The most distinctive feature of this site is a lysine on a strand, ringed by arginines, in a patch that is strongly positive overall. It belongs to the target, a PD(D/E)XK endonuclease domain-containing protein from a prokaryotic dsDNA virus; the PD(D/E)XK fold is shared by many nucleases. The binder is a 65-residue minibinder. Every structure and every binding outcome described here is computed; none has been measured.

Target sequence: MNQQKKSQQRLSNLKVGHAGEHFTCYTAMMQGFDAHRVSGQRMFDVIIEDLGTLYKVQVKTSRYRDSGKNLSFSLIRRSMDYQLKKSVDHQYKKRDVDLYAFVSPEYEKVAFISSQDIVNKYKINLSKEDFNKYTLKDALNNIKKTIL

Starting binder sequence: GYTLDLEEDYDYDEDDNLQVLQLTFRLFDPDDEVLAKLTITFDFFYDENGNLVAVVIMVEFWRRQ

Folding the sequences together gives this model.
Amino acid sequence: MNQQKKSQQRLSNLKVGHAGEHFTCYTAMMQGFDAHRVSGQRMFDVIIEDLGTLYKVQVKTSRYRDSGKNLSFSLIRRSMDYQLKKSVDHQYKKRDVDLYAFVSPEYEKVAFISSQDIVNKYKINLSKEDFNKYTLKDALNNIKKTIL
Amino acid sequence: GYTLDLEEDYDYDEDDNLQVLQLTFRLFDPDDEVLAKLTITFDFFYDENGNLVAVVIMVEFWRRQ
Repeated sequence: MNQQKKSQQRLSNLKVGHAGEHFTCYTAMMQGFDAHRVSGQRMFDVIIEDLGTLYKVQVKTSRYRDSGKNLSFSLIRRSMDYQLKKSVDHQYKKRDVDLYAFVSPEYEKVAFISSQDIVNKYKINLSKEDFNKYTLKDALNNIKKTIL
Repeated sequence: GYTLDLEEDYDYDEDDNLQVLQLTFRLFDPDDEVLAKLTITFDFFYDENGNLVAVVIMVEFWRRQ
């Protein structure tokens, strides 16, 4: 790849991630939802409001494509809790996110998927068509269908 | 209990070389509020032959006061 493209790749990964968060907010607001970046250091990066309910969103931005044109997003998370004897029911935890926003800078699109729909995955591959399929409204509707 | 979470993020270039590795550690208190966050970001640079020629490491630490 040429030198100009490599120079562009020297942008801090932190800035690329922040750009994805802003674009997620823009995308949601253009669809009529309130959205805000979170300044804290929590698991979620954005809060989206719909009809008085706040949804916690984690943003993942990827520039990687495998040889088949799919964008790949890492979902690998590991946890250690010294006090696992505080057994939990299947209740939602405060730190859990409600949905993921997968951002493609190249396609200039965001795919929204509820966290419950990608349980136990450590990676998700999204085609260009998937970015038209996984809408914010559908993701929110899927969350609302969940029996809590 | 206190919980330590680790999030791993991999980003590859179009030649399947690892371009970015980001490790995010979060320490949560018993109320699931974050006490500290450590982010380590590795940017990998390759020459035209695919040899690794540089690694840039960025470390960001945040702690609740």

The lysine is target K60. In the starting model, binder strand 1 runs beside the target strand from S74 to M80, pairing backbone to backbone, while its acidic side chains E7 and D9 reach K60. Binder strands 2 to 4 cover the target's N13 helix and the loop around Q41 and M43.

Each trial mutates the parent, the best design so far. Mutations are carried forward only when the modelled interaction gets stronger.

## Trial 1: V20I and D32G

With V20I on strand 2 and D32G in a loop, the modelled interaction gets weaker, and the parent stays. In the parent, V20 rests against target N13, and D32 forms a salt bridge with target R95. The model doesn't settle on a placement for the mutant, so its new contacts can't be read. Glycine has no side chain to pair with an arginine, which may contribute.

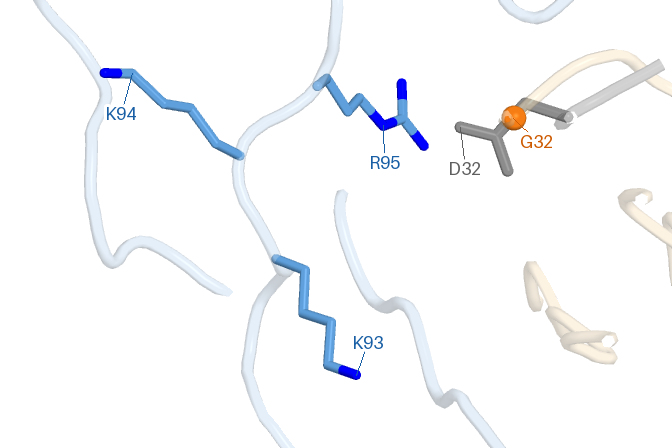
Close-up of D32G near target K93, K94 and R95, with the old side chain in gray, the new one in orange and target residues in blue. These views use one predicted model apiece and draw its polar contacts as dashes; some don't hold up in repeat predictions, and the text doesn't count them.

## Trial 2: E8N, D11W and E14L

These three mutations, two on strand 1 and one in the loop after it, make the modelled interaction weaker. The parent is kept. Its E8 pairs with I76 through the backbone and forms a salt bridge with target R78; D11 does the same with R63, while E14 has no steady contact. The mutant has no reliable pose. One likely factor is charge: asparagine and tryptophan can't replace the two acids facing arginines.

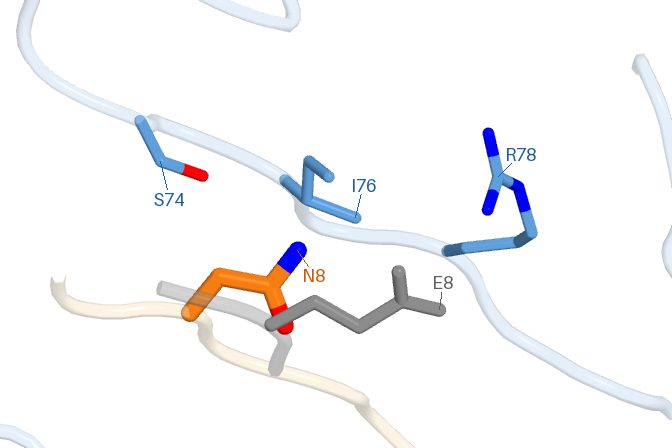
Close-up of E8N with target S74, I76 and R78.

## Trial 3: L4M and E7R

L4M and E7R both fall on strand 1, and together they leave the modelled interaction weaker, so neither is carried forward. L4 pairs with target M80 through its backbone. E7 bonds to Q58, forms a salt bridge with K60 and lies against R77. The mutant's position is uncertain, but an arginine at 7 would probably be repelled by K60 and R77.

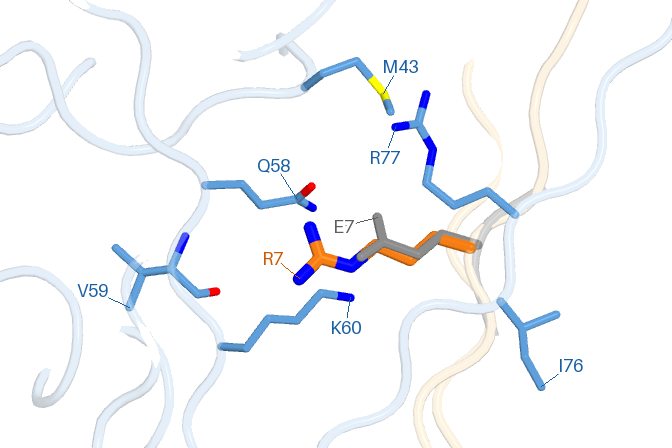
Close-up of E7R, laid onto the earlier design's pose, with target M43, Q58, V59, K60, I76 and R77.

## Trial 4: T3I, E33D and V34I

T3I on strand 1, with E33D and V34I in the loop after strand 2, leaves the modelled interaction essentially unchanged. The parent stays. I3 now rests on target D81, where T3 made only slight contact. D33 keeps a salt bridge with K94 but drops the one E33 made with R42, and I34 still covers Q41. These small gains and losses may simply offset one another.

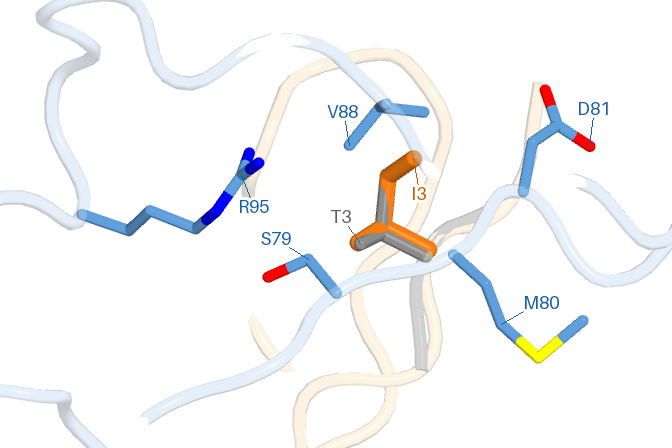
Close-up of T3I with target S79, M80, D81, V88 and R95.

## Trial 5: E14P, N17R and A54E

Two loop mutations, E14P and N17R, join A54E on strand 4, and the modelled interaction gets stronger. All three enter the new parent. The contacts don't explain why: P14 only grazes target R65, D66 and S67, and neither R17 nor E54 has a steady contact. Elsewhere, binder D11 gains a hydrogen bond to S62, but R26 loses its bond to the backbone of Q41.

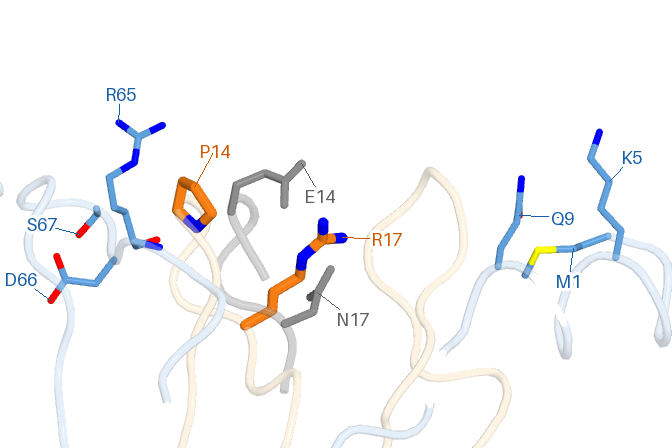
Close-up of E14P and N17R with target M1, K5, Q9, R65, D66 and S67.

## Trial 6: M58D and R63P

The modelled interaction strengthens with M58D on strand 4 and R63P in the chain's final loop, and both are carried forward. M58 lies against target S12. D58 hydrogen-bonds to S12 and also touches L14. An acid probably suits the serine's hydroxyl better than methionine's greasy chain does. Position 63 has no steady contact before or after, so any contribution from proline is unclear.

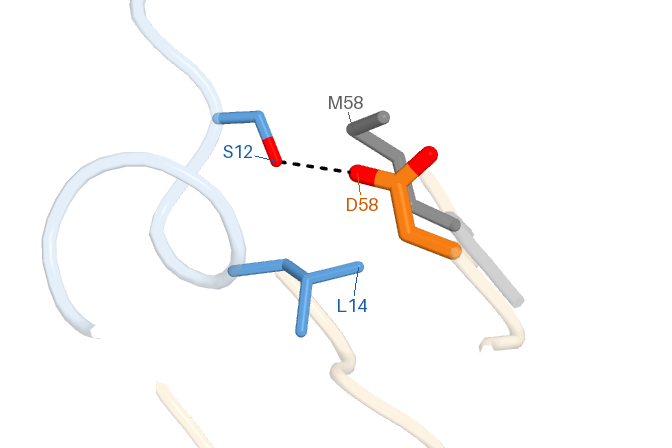
Close-up of M58D with target S12 and L14.

## Trial 7: P14E and R26W

P14E restores the starting residue in the loop, and R26W changes strand 2. Together they give a stronger modelled interaction and a new parent. E14 now pairs with target R65 through the backbone and lies against its side chain. W26 keeps R26's contact with M43 and adds a hydrogen bond to the backbone of R42. Tryptophan's broad, largely nonpolar ring plausibly suits M43, though the trial can't separate the two mutations.

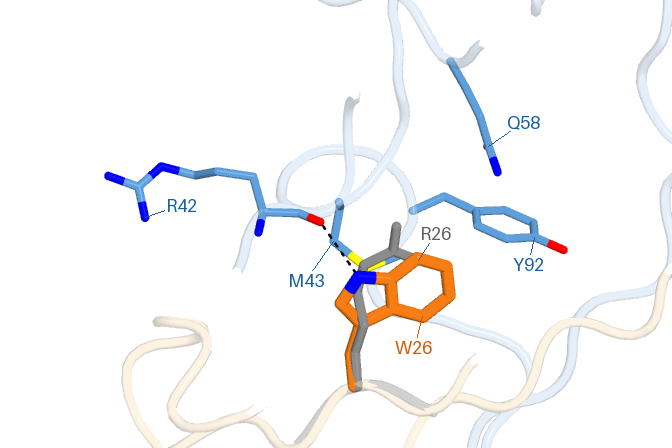
Close-up of R26W with target R42, M43, Q58 and Y92.

## Trial 8: D5Y and D16A

D5Y on strand 1 and D16A in the following loop make the modelled interaction much weaker, so the parent stands. D5 forms salt bridges with target R77 and R95 and bonds to S79. Y5 instead lies against M43, S79 and Y92, A16 loses D16's hydrogen bond to S67, and the whole pose shifts. Tyrosine carries no charge to offer the two arginines, a likely part of the cost.

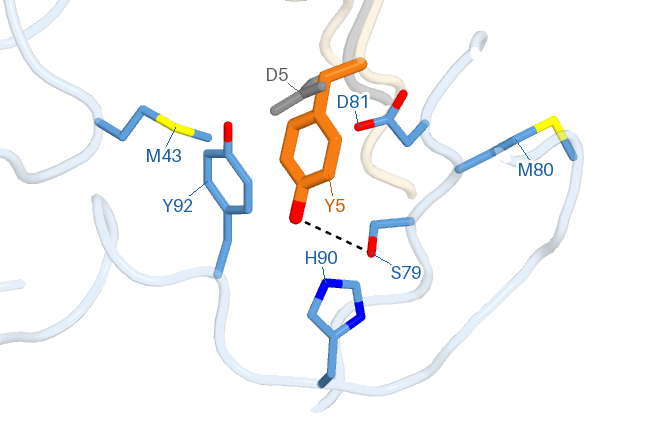
Close-up of D5Y, with the old binder laid onto the new pose, and target M43, S79, M80, D81, H90 and Y92.

## Trial 9: T41Q and W62S

With T41Q on strand 3 and W62S on strand 4, the modelled interaction weakens, and the parent is retained. Q41 of the binder adds hydrogen bonds to the backbone of target S12 and N13 while still touching N13 and L14. S62 touches G40 and Q41, where W62 covers G40. The new bonds don't rescue the design; serine's much smaller surface may be one reason.

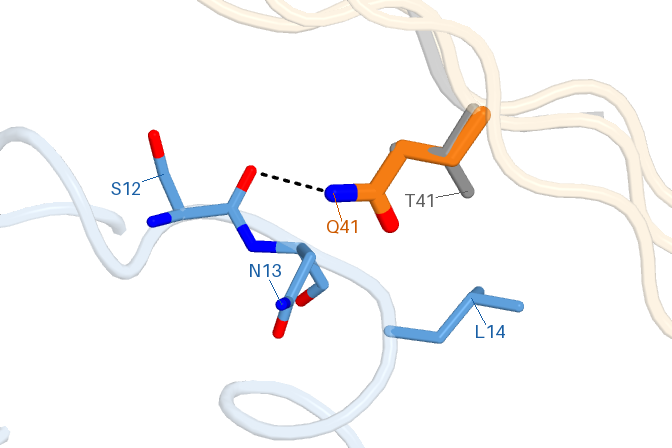
Close-up of T41Q with target S12, N13 and L14.

## Trial 10: L4A and D58E

L4A on strand 1 and D58E on strand 4 again weaken the modelled interaction, and the parent holds. A4 keeps the backbone pairing with target M80 and touches Y82. E58 bonds to S12 and still reaches L14. The local contacts therefore survive, and they don't account for the loss, although binder D43 does lose its hydrogen bond to the backbone of N13.

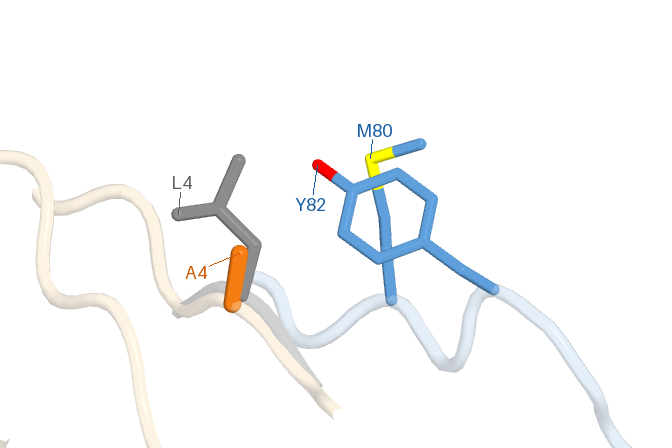
Close-up of L4A with target M80 and Y82.

## Trial 11: D5K and D13N

D5K on strand 1, tried with D13N in the loop, gives a weaker modelled interaction. Nothing is carried forward. The salt bridges from D5 to target R77 and R95 disappear, and K5 lies against M43 and D81 with K93 close by. N13 of the binder only brushes R65. The pose shifts, and the strand pairs with different target residues. Repulsion between K5 and the positive surface is a reasonable inference.

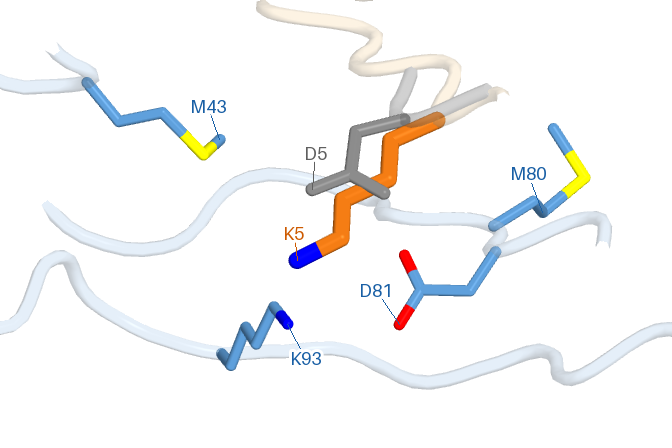
Close-up of D5K, with the old binder laid onto the new pose, and target M43, M80, D81 and K93.

## Trial 12: Y10N, D43S and D47M

Y10N on strand 1, D43S on strand 3 and D47M in a loop make the modelled interaction much weaker, leaving the parent in place. Y10 bonds to target S74 through its backbone and lays its ring on I76. D43 hydrogen-bonds to N13, and D47 has no steady contact. The mutant can't be placed with confidence. Asparagine lacks the aromatic surface that covers I76, which may matter here.

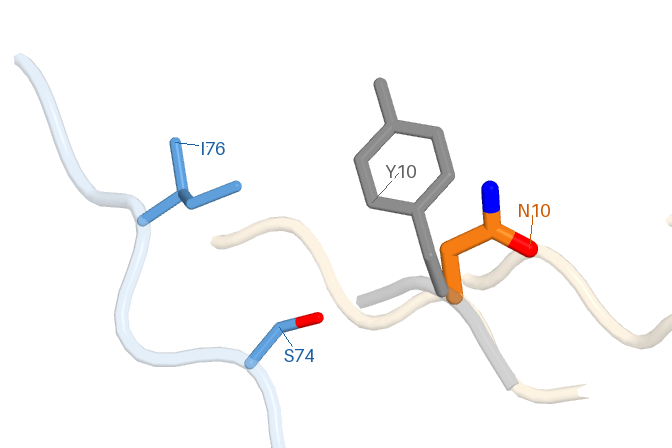
Close-up of Y10N, laid onto the earlier design's pose, with target S74 and I76.

## Trial 13: E7Q, E54D and V59T

E7Q on strand 1 combines with E54D and V59T on strand 4, and the modelled interaction gets stronger. This becomes the parent. Q7 keeps the hydrogen bond to target Q58 but gives up the salt bridge with K60. D54 gains one with R10, which E54 only grazed, and T59 brushes L14. The new charge pair at R10 may help offset the one lost at K60.

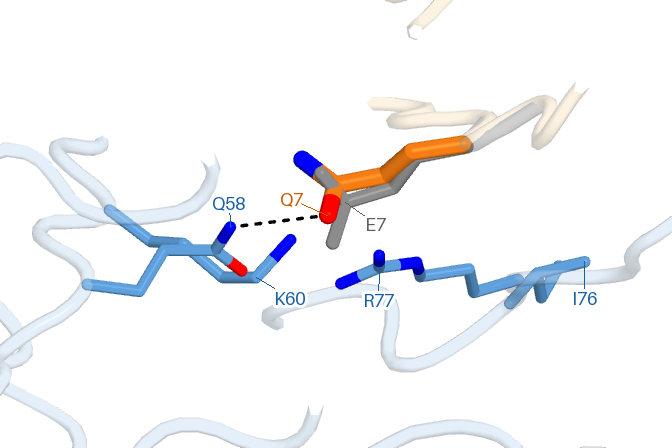
Close-up of E7Q with target Q58, K60, I76 and R77.

## Trial 14: Q7E and Q22E

Q7E on strand 1, alongside Q22E on strand 2, weakens the modelled interaction, so the parent remains. E7 still bonds to target Q58 and now lies against R77. E22 gains a hydrogen bond to N13, where Q22 made only light contact. The listed contacts look no poorer at either position, so they leave the result unexplained.

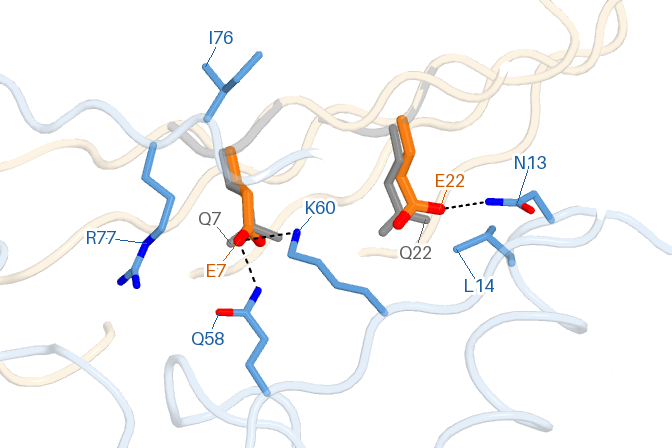
Close-up of Q7E and Q22E with target N13, L14, Q58, K60, I76 and R77.

## Trial 15: E14Q and Q19S

In the loop, E14Q, and on strand 2, Q19S: the modelled interaction gets weaker, and the parent is unchanged. E14 pairs with target R65 through the backbone and lies against R65 and D66, whereas Q14 only skims Y64 and R65. S19 still touches Y64, as Q19 did. Losing glutamate's negative charge beside R65 may contribute.

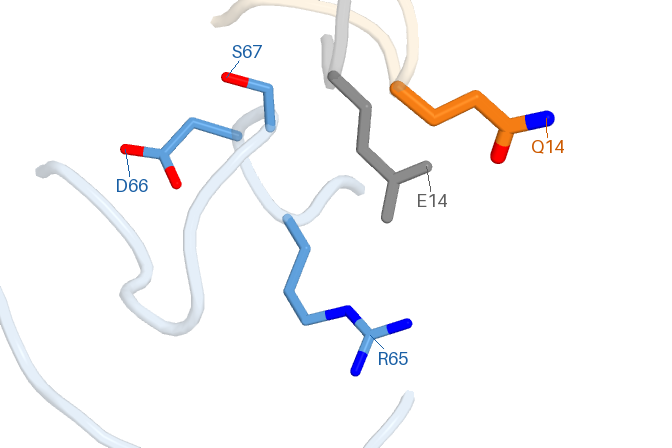
Close-up of E14Q with target R65, D66 and S67.

## Trial 16: D9L and V34S

D9L on strand 1 and V34S in a loop produce a much weaker modelled interaction, and the parent stays. D9 forms a salt bridge with target K60; L9 merely grazes T61 and S74. S34 gains hydrogen bonds with Q41 but no longer touches R42. Leucine can't pair with the lysine's charge, a plausible cause, even though binder Q7 now bonds to K60.

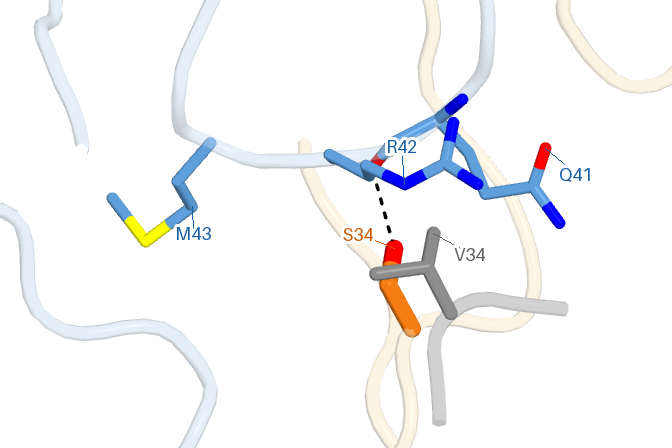
Close-up of V34S with target Q41, R42 and M43.

## Trial 17: Q7E, V34I and D43N

Q7E on strand 1, V34I in the loop and D43N on strand 3 leave the modelled interaction much weaker. The parent is kept. E7 regains the salt bridge with target K60, but I34 only grazes Q41, and N43 gives up D43's bond to the N13 backbone and its salt bridge with R63. The pose also shifts. Losing the negative charge opposite R63 may be part of the cost.

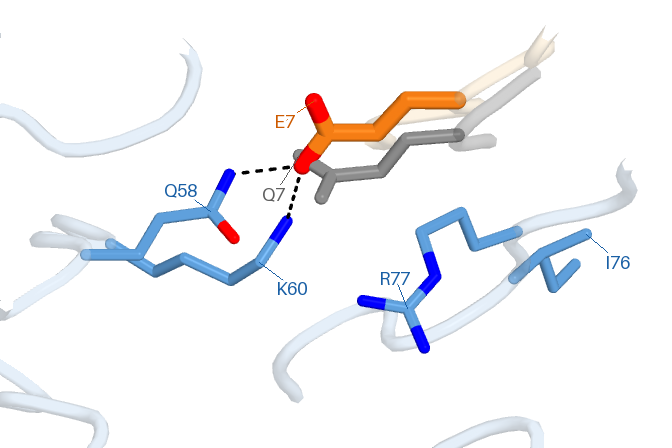
Close-up of Q7E with target Q58, K60, I76 and R77.

## The best design

The overall best is the parent set in trial 13, whose modelled interaction is much stronger than the starting design's. It differs by E7Q, N17R, R26W, A54D, M58D, V59T and R63P.

Best binder sequence: GYTLDLQEDYDYDEDDRLQVLQLTFWLFDPDDEVLAKLTITFDFFYDENGNLVDVVIDTEFWPRQ

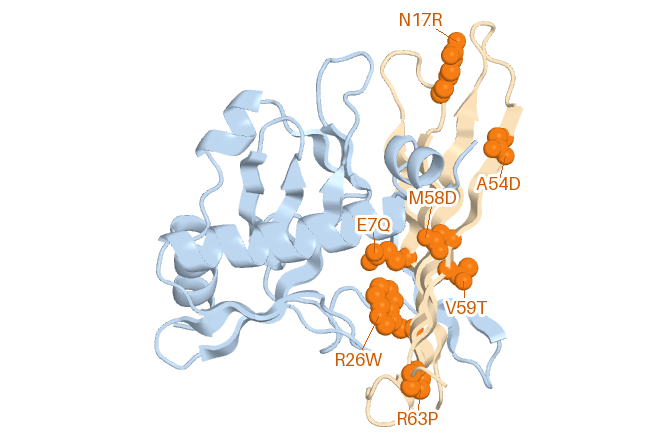
The whole final complex, with the target in pale blue, the binder in pale orange and the side chains that differ from the start as orange spheres.

## What this target wants

The predictions favor a binder whose first strand pairs with the target's S74 to M80 strand and presents acids to its positive residues. D5 faces R95, E8 faces R78 and D9 faces K60; every replacement tried at these positions came in a weaker design, always with other mutations. Position 7 is subtler. Arginine appears in a weaker design, and glutamine sits in the best one, while both returns to glutamate accompany losses. A neutral polar side chain bonding to Q58 seems favored, though the contacts don't show why.

Around that strand, the models favor aromatic surface: Y10 over I76, W26 over M43 and W62 over S39 to Q41. Near the N13 helix they favor short acids, with D58 at S12, D54 at R10 and D43 between N13 and R63. In the loop, E14 beside R65 looks useful, but proline there also appeared in an improved design. At position 34, valine remains the safest choice: isoleucine came with no change once and a large loss once, and serine with a large loss.

What to avoid is mainly positive charge facing K60, R77 or K93, and the removal of acids that already pair with the target. Extra hydrogen bonds alone are a poor guide, since several weaker designs gained them. Because mutations were always tried in groups, each of these lessons is a lead to test singly.